The target was tRNA dimethylallyltransferase 1 from Trichlorobacter lovleyi, a tRNA-modifying enzyme. Its site was a largely helical surface, with nonpolar side chains bordered by lysines and arginines. No binding measurements enter this account; all structures and effects were predicted.

Target sequence: MKPRVLVIAGPTASGKSALALDLAVALDGEIICADSLTVYRGLDIGSAKPTAEQQRQIPHHLLDIREPTEPFTAADFKLAAKAAIAAICQRGKRPILAGGTGLYLRALLRGLNDAPGEDPVLRETLRKRLECEGAETLLAELAKVDPDTSQRLHPNNRNRIIRALEVFQTTGIPLSQFQAEHGFADSPYDSLQFCLDLPRPELYQRIDDRVDAMLAAGLVAEVQGLLQSGVPADCKPLQAIGYKEVLAHLQGEYDHNEMVRLIKRNTRHFAKRQLTWFRSEPAMQWVAYPENSATIHSAAATFFA

Starting minibinder, 73 residues: VDDDDDDDALDEEFFERFEQIFFIMAFDGLDPDEREQLESIFDKFEENDGDEEELKKMLKELKQMLRDILRKI

Structure prediction before any mutation:
Amino acid sequence: MKPRVLVIAGPTASGKSALALDLAVALDGEIICADSLTVYRGLDIGSAKPTAEQQRQIPHHLLDIREPTEPFTAADFKLAAKAAIAAICQRGKRPILAGGTGLYLRALLRGLNDAPGEDPVLRETLRKRLECEGAETLLAELAKVDPDTSQRLHPNNRNRIIRALEVFQTTGIPLSQFQAEHGFADSPYDSLQFCLDLPRPELYQRIDDRVDAMLAAGLVAEVQGLLQSGVPADCKPLQAIGYKEVLAHLQGEYDHNEMVRLIKRNTRHFAKRQLTWFRSEPAMQWVAYPENSATIHSAAATFFA
Amino acid sequence: VDDDDDDDALDEEFFERFEQIFFIMAFDGLDPDEREQLESIFDKFEENDGDEEELKKMLKELKQMLRDILRKI
């Protein structure tokens, strides 16, 4: 049985961390942070890292596991997240991935079911054919065009039979050829994925307010402290939005007011890119938040039941 | 608001090409050099602050990566 994983995705300032925390409390879960900055020790304010109090309330995985000078890649995330999911499941808890780093989520979760050639009309046609003609008939049809996949499937694997025929009929390429040439495999997880949907003007106001709050909490002092402790200004995490503008300000490139304006502008651009990424994820379900948060709670409870 | 000044055509084309690479090659199907290249391009895109010349350069690199992958098939 594949491990079940809940995914709460969204742009910065969308409320995904608060929702993930509420869900973890309600569902007896633990959080895996899918974020490229919160892995780094010392980058707390600018990364919007969960507070020590939040971490005491619910275990958060993949926070503070690297020094800023150390590499951390999507491949590293995939390995660390796999280990965290296994450990959470071993404790009888529910793994909840929360974050905005689409590349990390895609590297971990994307499998054969998210592969090319989705055609809802064709899929429904194939489903009706399976009901009328029987799964063995469709499996024999699959054997003619994709014998390797057909050999691995049983007539009870109804959705997999339909998917393999759908891929071939939409692309002209057998699913087994995709697996052999492209490295596709079935996803190791059964996932339920939500992305938080907010009106753009509301999201941008939340971003601007968060930037003001980060500065009031001491973002500039955080960067100064990192530099004073010997962290090189050119290290990769300090090139991220929020940090790079503070560095440029401290180097005299512009004054404080211009720094604030640029952080807000660049964070809004970043959030738009995150939204565009998540729109491209076929498994992602978009939910108006906070208005429809009860839908997420209900679906997640059923999913883990 | 500021995003009325924001022409997203380059961003959308970038994500389309990125999706095409993932479409052809799942992450595990990329070799280590290809993974490093793809992540480097993604990081530069995330860090970009509206520099359209740099976006065009990254898109050209991504298109070249896509062509190289298609040649291997």

Initially, binder Phe18, Phe22 and Phe42 gathered around target Leu103 and Trp277, while acidic side chains paired with the basic border. Each trial edited the best binder so far, the incumbent. Below, the residues that a binder position touched always belong to the target.

The first trial was F15V/F42Y. Phe15 had touched Arg273, Thr276 and Trp277, and Phe42 had touched Leu103 and Trp277. The pair was predicted to be strongly beneficial and became the incumbent. Val15 kept Thr276 and Trp277, while Tyr42 added Thr101 and hydrogen bonds to the backbone of Gly102 and Leu103. Its hydroxyl plausibly anchored the ring, although either edit could have contributed.

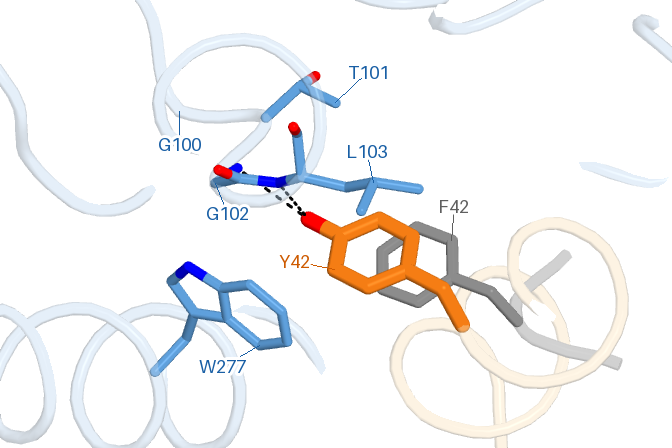
F42Y near target Thr101, Gly102, Leu103 and Trp277, with the old side chain gray, the new one orange and target residues blue. In every panel, a dashed line is a polar contact in that particular model; a bond that most other predictions lack is treated as absent in the text.

Y42W/L55I/L70G replaced that tyrosine and two third-helix leucines, of which only Leu55 grazed the target, at Arg273. The combination was predicted to be very harmful. Trp42 retained Leu103 and Trp277 but lacked the backbone hydrogen bonds, a likely cost. Glycine may also have destabilized the helix.

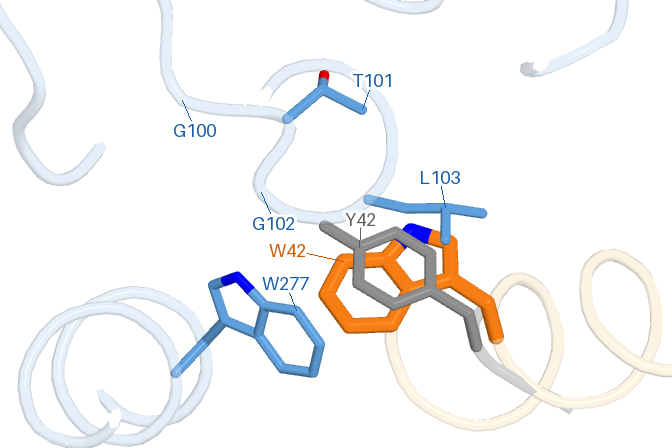
Y42W beside target Thr101, Gly102, Leu103 and Trp277.

In E19F/A26E/E47N, Glu19 had formed salt bridges with Arg106 and Arg110, Ala26 had no lasting contact, and Glu47 had bonded to Lys244 through its backbone. Predicted to be helpful, all three edits were carried forward. Phe19 lay against Asn113, Trp277, Ser280 and Glu281, Glu26 took over the Arg110 bridge, and Asn47 added Ala240 and a hydrogen bond to the Ile241 backbone. The binder apparently gained aromatic coverage while preserving charge pairing.

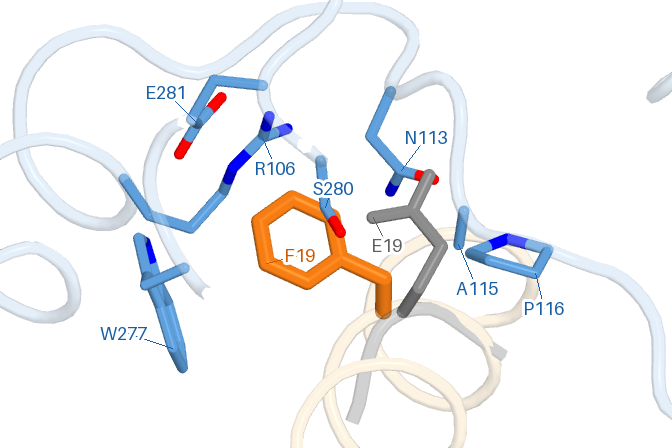
E19F among target Arg106, Asn113, Trp277, Ser280 and Glu281.

F22W/E46D changed Phe22, which touched Leu103, Arg106 and Trp277, and Glu46, which met Phe270 and bonded through its backbone to Arg273. The result was predicted to be strongly deleterious. Asp46 kept its partners, but Trp22 exchanged Trp277 for Ala107 and Leu112. The larger ring may have displaced the binder, whose Phe27 left Ala74 and Ala75.

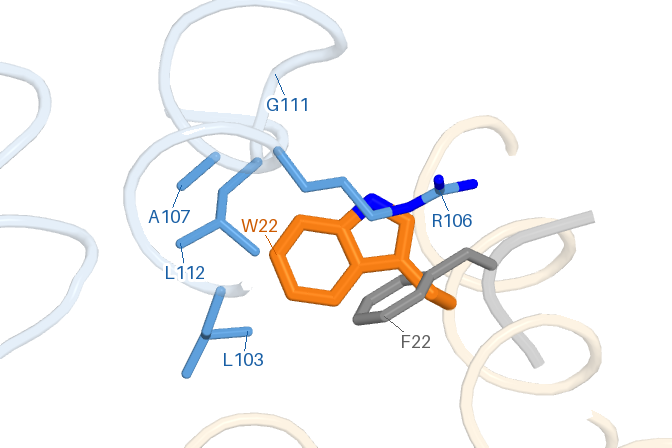
F22W near target Leu103, Arg106, Ala107 and Leu112, with the old binder superposed on the new pose.

D28Y/E46D repeated the shortening at position 46 and replaced Asp28, the salt-bridge partner of Lys78 and Arg110. This was predicted to be harmful. Tyr28 hydrogen-bonded to Gln177 instead, so lost charge pairing was a plausible cause. E46D was never tested alone, and its share remained unknown.

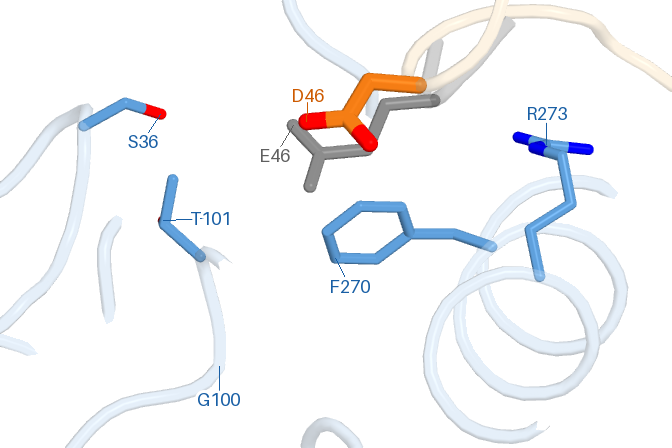
E46D near target Phe270 and Arg273.

Next came E12Q/F19Y, at a glutamate that brushed Thr276 and the phenylalanine spanning Asn113, Trp277, Ser280 and Glu281. The edits were predicted to be deleterious. Gln12 still brushed Thr276, whereas Tyr19 traded Asn113 and Glu281 for Arg106. The added hydroxyl may have fitted poorly here.

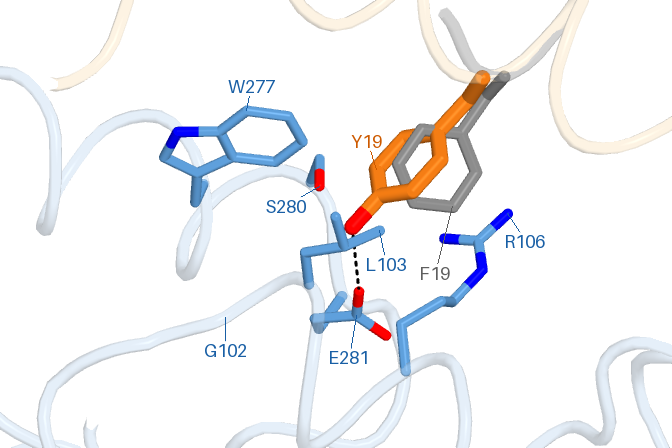
F19Y near target Arg106, Trp277, Ser280 and Glu281, with the old binder overlaid on the new pose.

Y42F/N47M altered the residues that hydrogen-bonded to the target backbone at Gly102, Leu103 and Ile241. It was predicted to be harmful. Phe42 preserved the ring contacts, and Met47 moved from Ala240 to Gln239, but neither made those bonds. This suggested that nonpolar contact alone was a poor substitute.

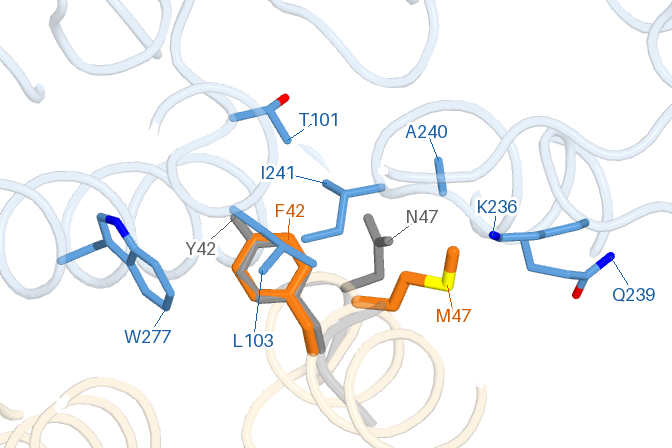
Y42F/N47M with target Thr101, Leu103, Gln239, Ala240, Ile241 and Trp277.

D4Q/D49W replaced loop aspartates, Asp4 hydrogen-bonded to Tyr204 and Asp49 paired with Lys244. The change was predicted to be highly deleterious. Gln4 rested on His269 and Trp49 on Asn266, and binder Glu46 lost its backbone bond to Arg273. Removing negative charge probably suited this basic region badly.

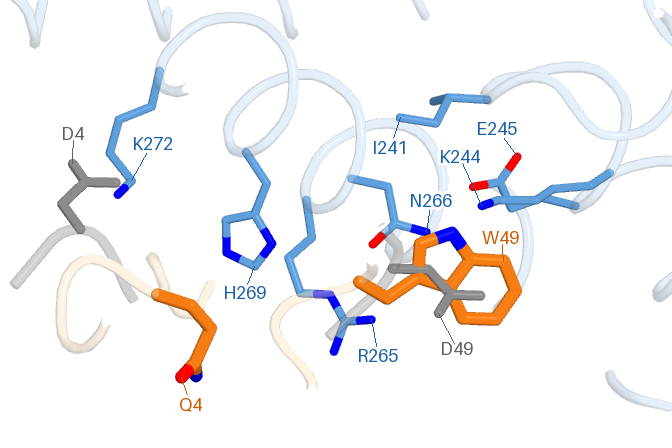
D4Q/D49W near target Lys244, Arg265, Asn266, His269 and Lys272.

Q20E/F23E put acids in place of Gln20, which grazed Ala115, and Phe23, which touched Leu175. The pair was predicted to be very harmful. Glu20 had no stable partner. Glu23 bridged Arg106 and Arg110, but binder Glu26 lost Arg110, so the new acid may merely have competed with its neighbor at the cost of an aromatic contact.

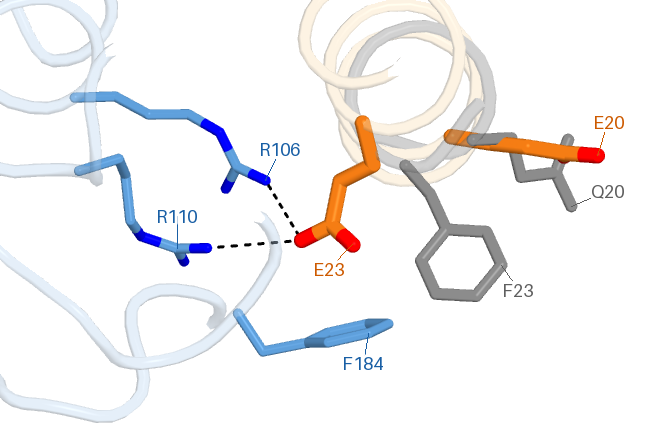
Q20E/F23E near target Arg106, Arg110 and Phe184, with the old binder superposed on the new pose.

F22Q/M25H changed the ring lying against Leu103, Arg106 and Trp277, plus a methionine without lasting contacts. It was predicted to be strongly deleterious. His25 reached Asn113, and Gln22 hydrogen-bonded to Arg106 but left Leu103 and Trp277. A polar amide probably could not replace the ring on this hydrophobic patch.

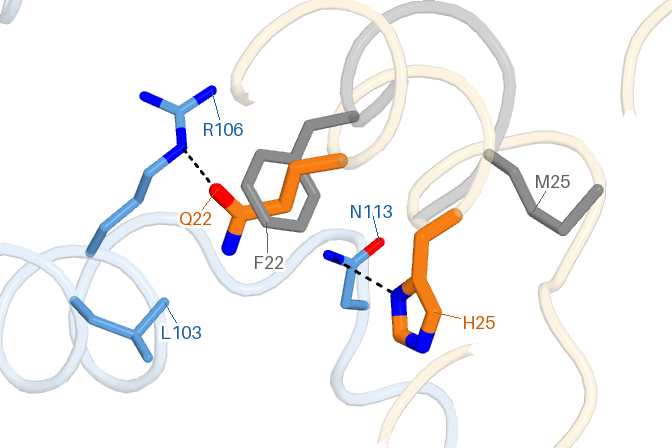
F22Q/M25H beside target Leu103, Arg106 and Asn113, with the old binder overlaid on the new pose.

In F23I/L66Y, Phe23 had touched Leu175 and Leu66 had touched Glu118. These edits were predicted to be harmful. Ile23 only skimmed Phe184, and Tyr66 made no steady contact. Hydrophobicity without the ring's reach may have been insufficient at position 23.

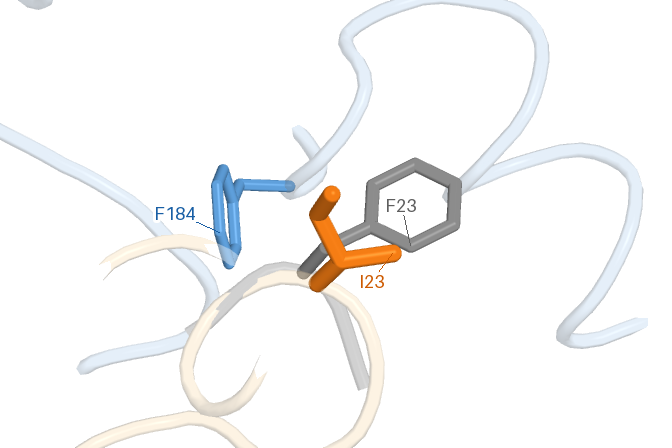
F23I near target Phe184, with the old binder superposed on the new pose.

I24L/M25L changed two first-helix residues that lacked persistent contacts. The pair was predicted to be beneficial and joined the incumbent. Leu24 brushed Gln177, Glu181 and His182, and Leu25 brushed His182, which hardly explained the gain. The effect may have been indirect, since binder Glu26 switched its salt bridge from Arg110 to Arg106 and bonded to the Gly111 backbone.

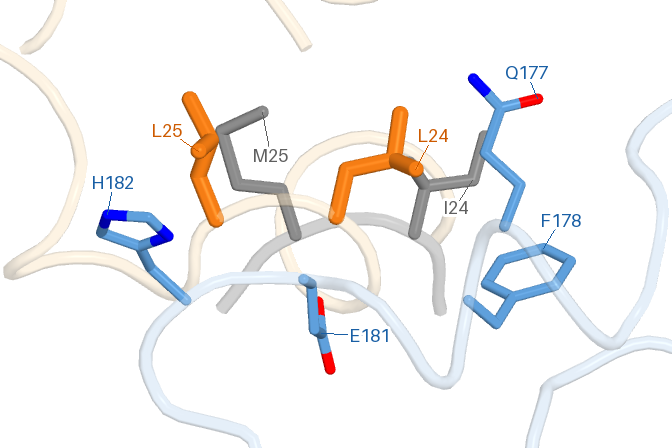
I24L/M25L near target Gln177, Phe178, Glu181 and His182.

R35K/F45W/R71E altered two arginines without stable partners and Phe45, which lay against Arg273 and bonded to it through the backbone. The set was predicted to be very harmful. Lys35 stayed unengaged, Glu71 grazed Asn157, and Trp45 added Trp277. Binder Phe22 lost Trp277 and Phe23 lost Leu112 and Pro116, perhaps because the bulkier ring repositioned the binder.

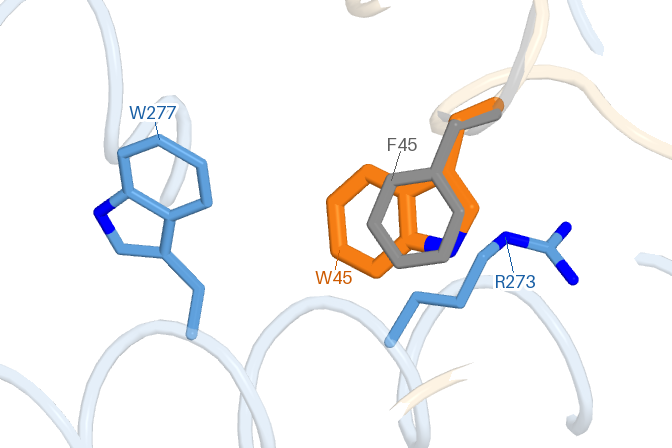
F45W beside target Arg273 and Trp277, with the old binder overlaid on the new pose.

F18M/Q20R replaced Phe18, which touched Trp277, and Gln20, then lightly touching Thr171, Ile173 and Phe178. It was predicted to be highly deleterious. Met18 kept Trp277, and Arg20 reached Pro116 and the Thr170 backbone. However, binder Phe22 lost Trp277 and Glu26 lost its Arg106 bridge, suggesting that the new contacts came with a poorer overall fit.

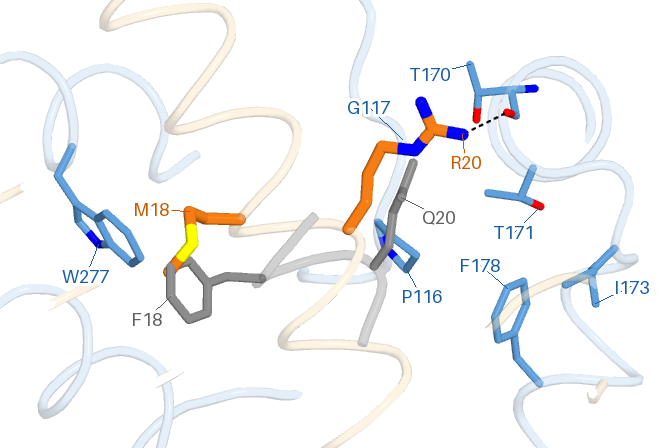
F18M/Q20R with target Pro116, Thr170, Phe178 and Trp277.

D2I/V15L/F18W changed Asp2, loosely near Arg261, Arg265 and Arg268, along with Val15 on Thr276 and Trp277, and Phe18 on Trp277. The combination was predicted to be strongly harmful. Ile2 had no lasting partner, Leu15 kept valine's contacts, and Trp18 added Leu103. Extra bulk may have crowded Trp277, which binder Phe22 again lost.

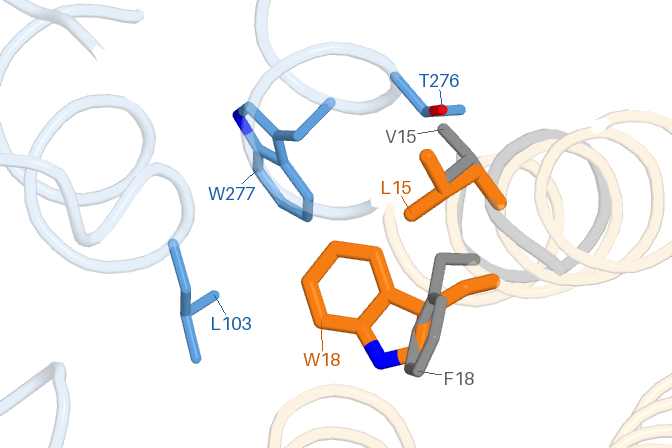
V15L/F18W near target Leu103, Thr276 and Trp277, with the old binder superposed on the new pose.

The best design carried F15V/E19F/I24L/M25L/A26E/F42Y/E47N. It was predicted to be a large improvement on the start, with a confidently modelled interface.

Final sequence: VDDDDDDDALDEEFVERFFQIFFLLEFDGLDPDEREQLESIYDKFENNDGDEEELKKMLKELKQMLRDILRKI

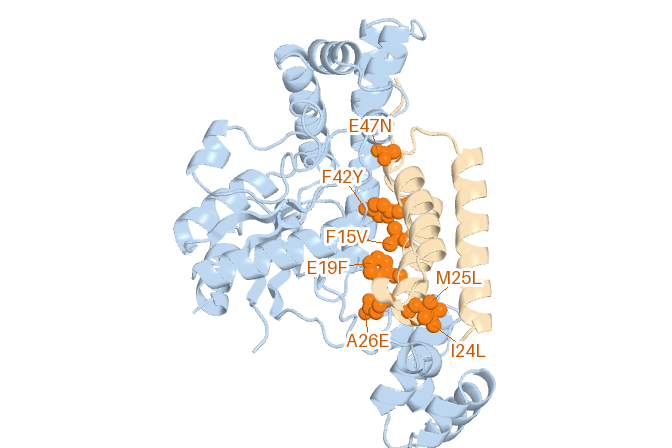
The final complex, with the target pale blue, the binder pale orange and side chains differing from the start as orange spheres.

Because edits always came in groups, preferences at single positions remained inferences. The predictions favored a closely fitted hydrophobic cluster around target Leu103 and Trp277, built from binder Val15 and phenylalanines at 18, 19 and 22. Binder Phe23 covered the target loop from Leu112 to Pro116, Phe27 covered Ala74, Ala75 and Ala107, and Phe45 met Arg273. Side chains able to hydrogen-bond to the target backbone were favored at binder positions 42 (tyrosine) and 47 (asparagine), as was the leucine pair at 24 and 25. Acids at binder positions 8, 26, 28, 43 and 49 matched target Lys272, Arg106, Lys78 and Arg110, Lys236, and Lys244, respectively. The predictions disfavored designs that put tryptophan in place of the interface rings, made positions 22 or 23 polar, or gave up the salt bridges at 28 or 49.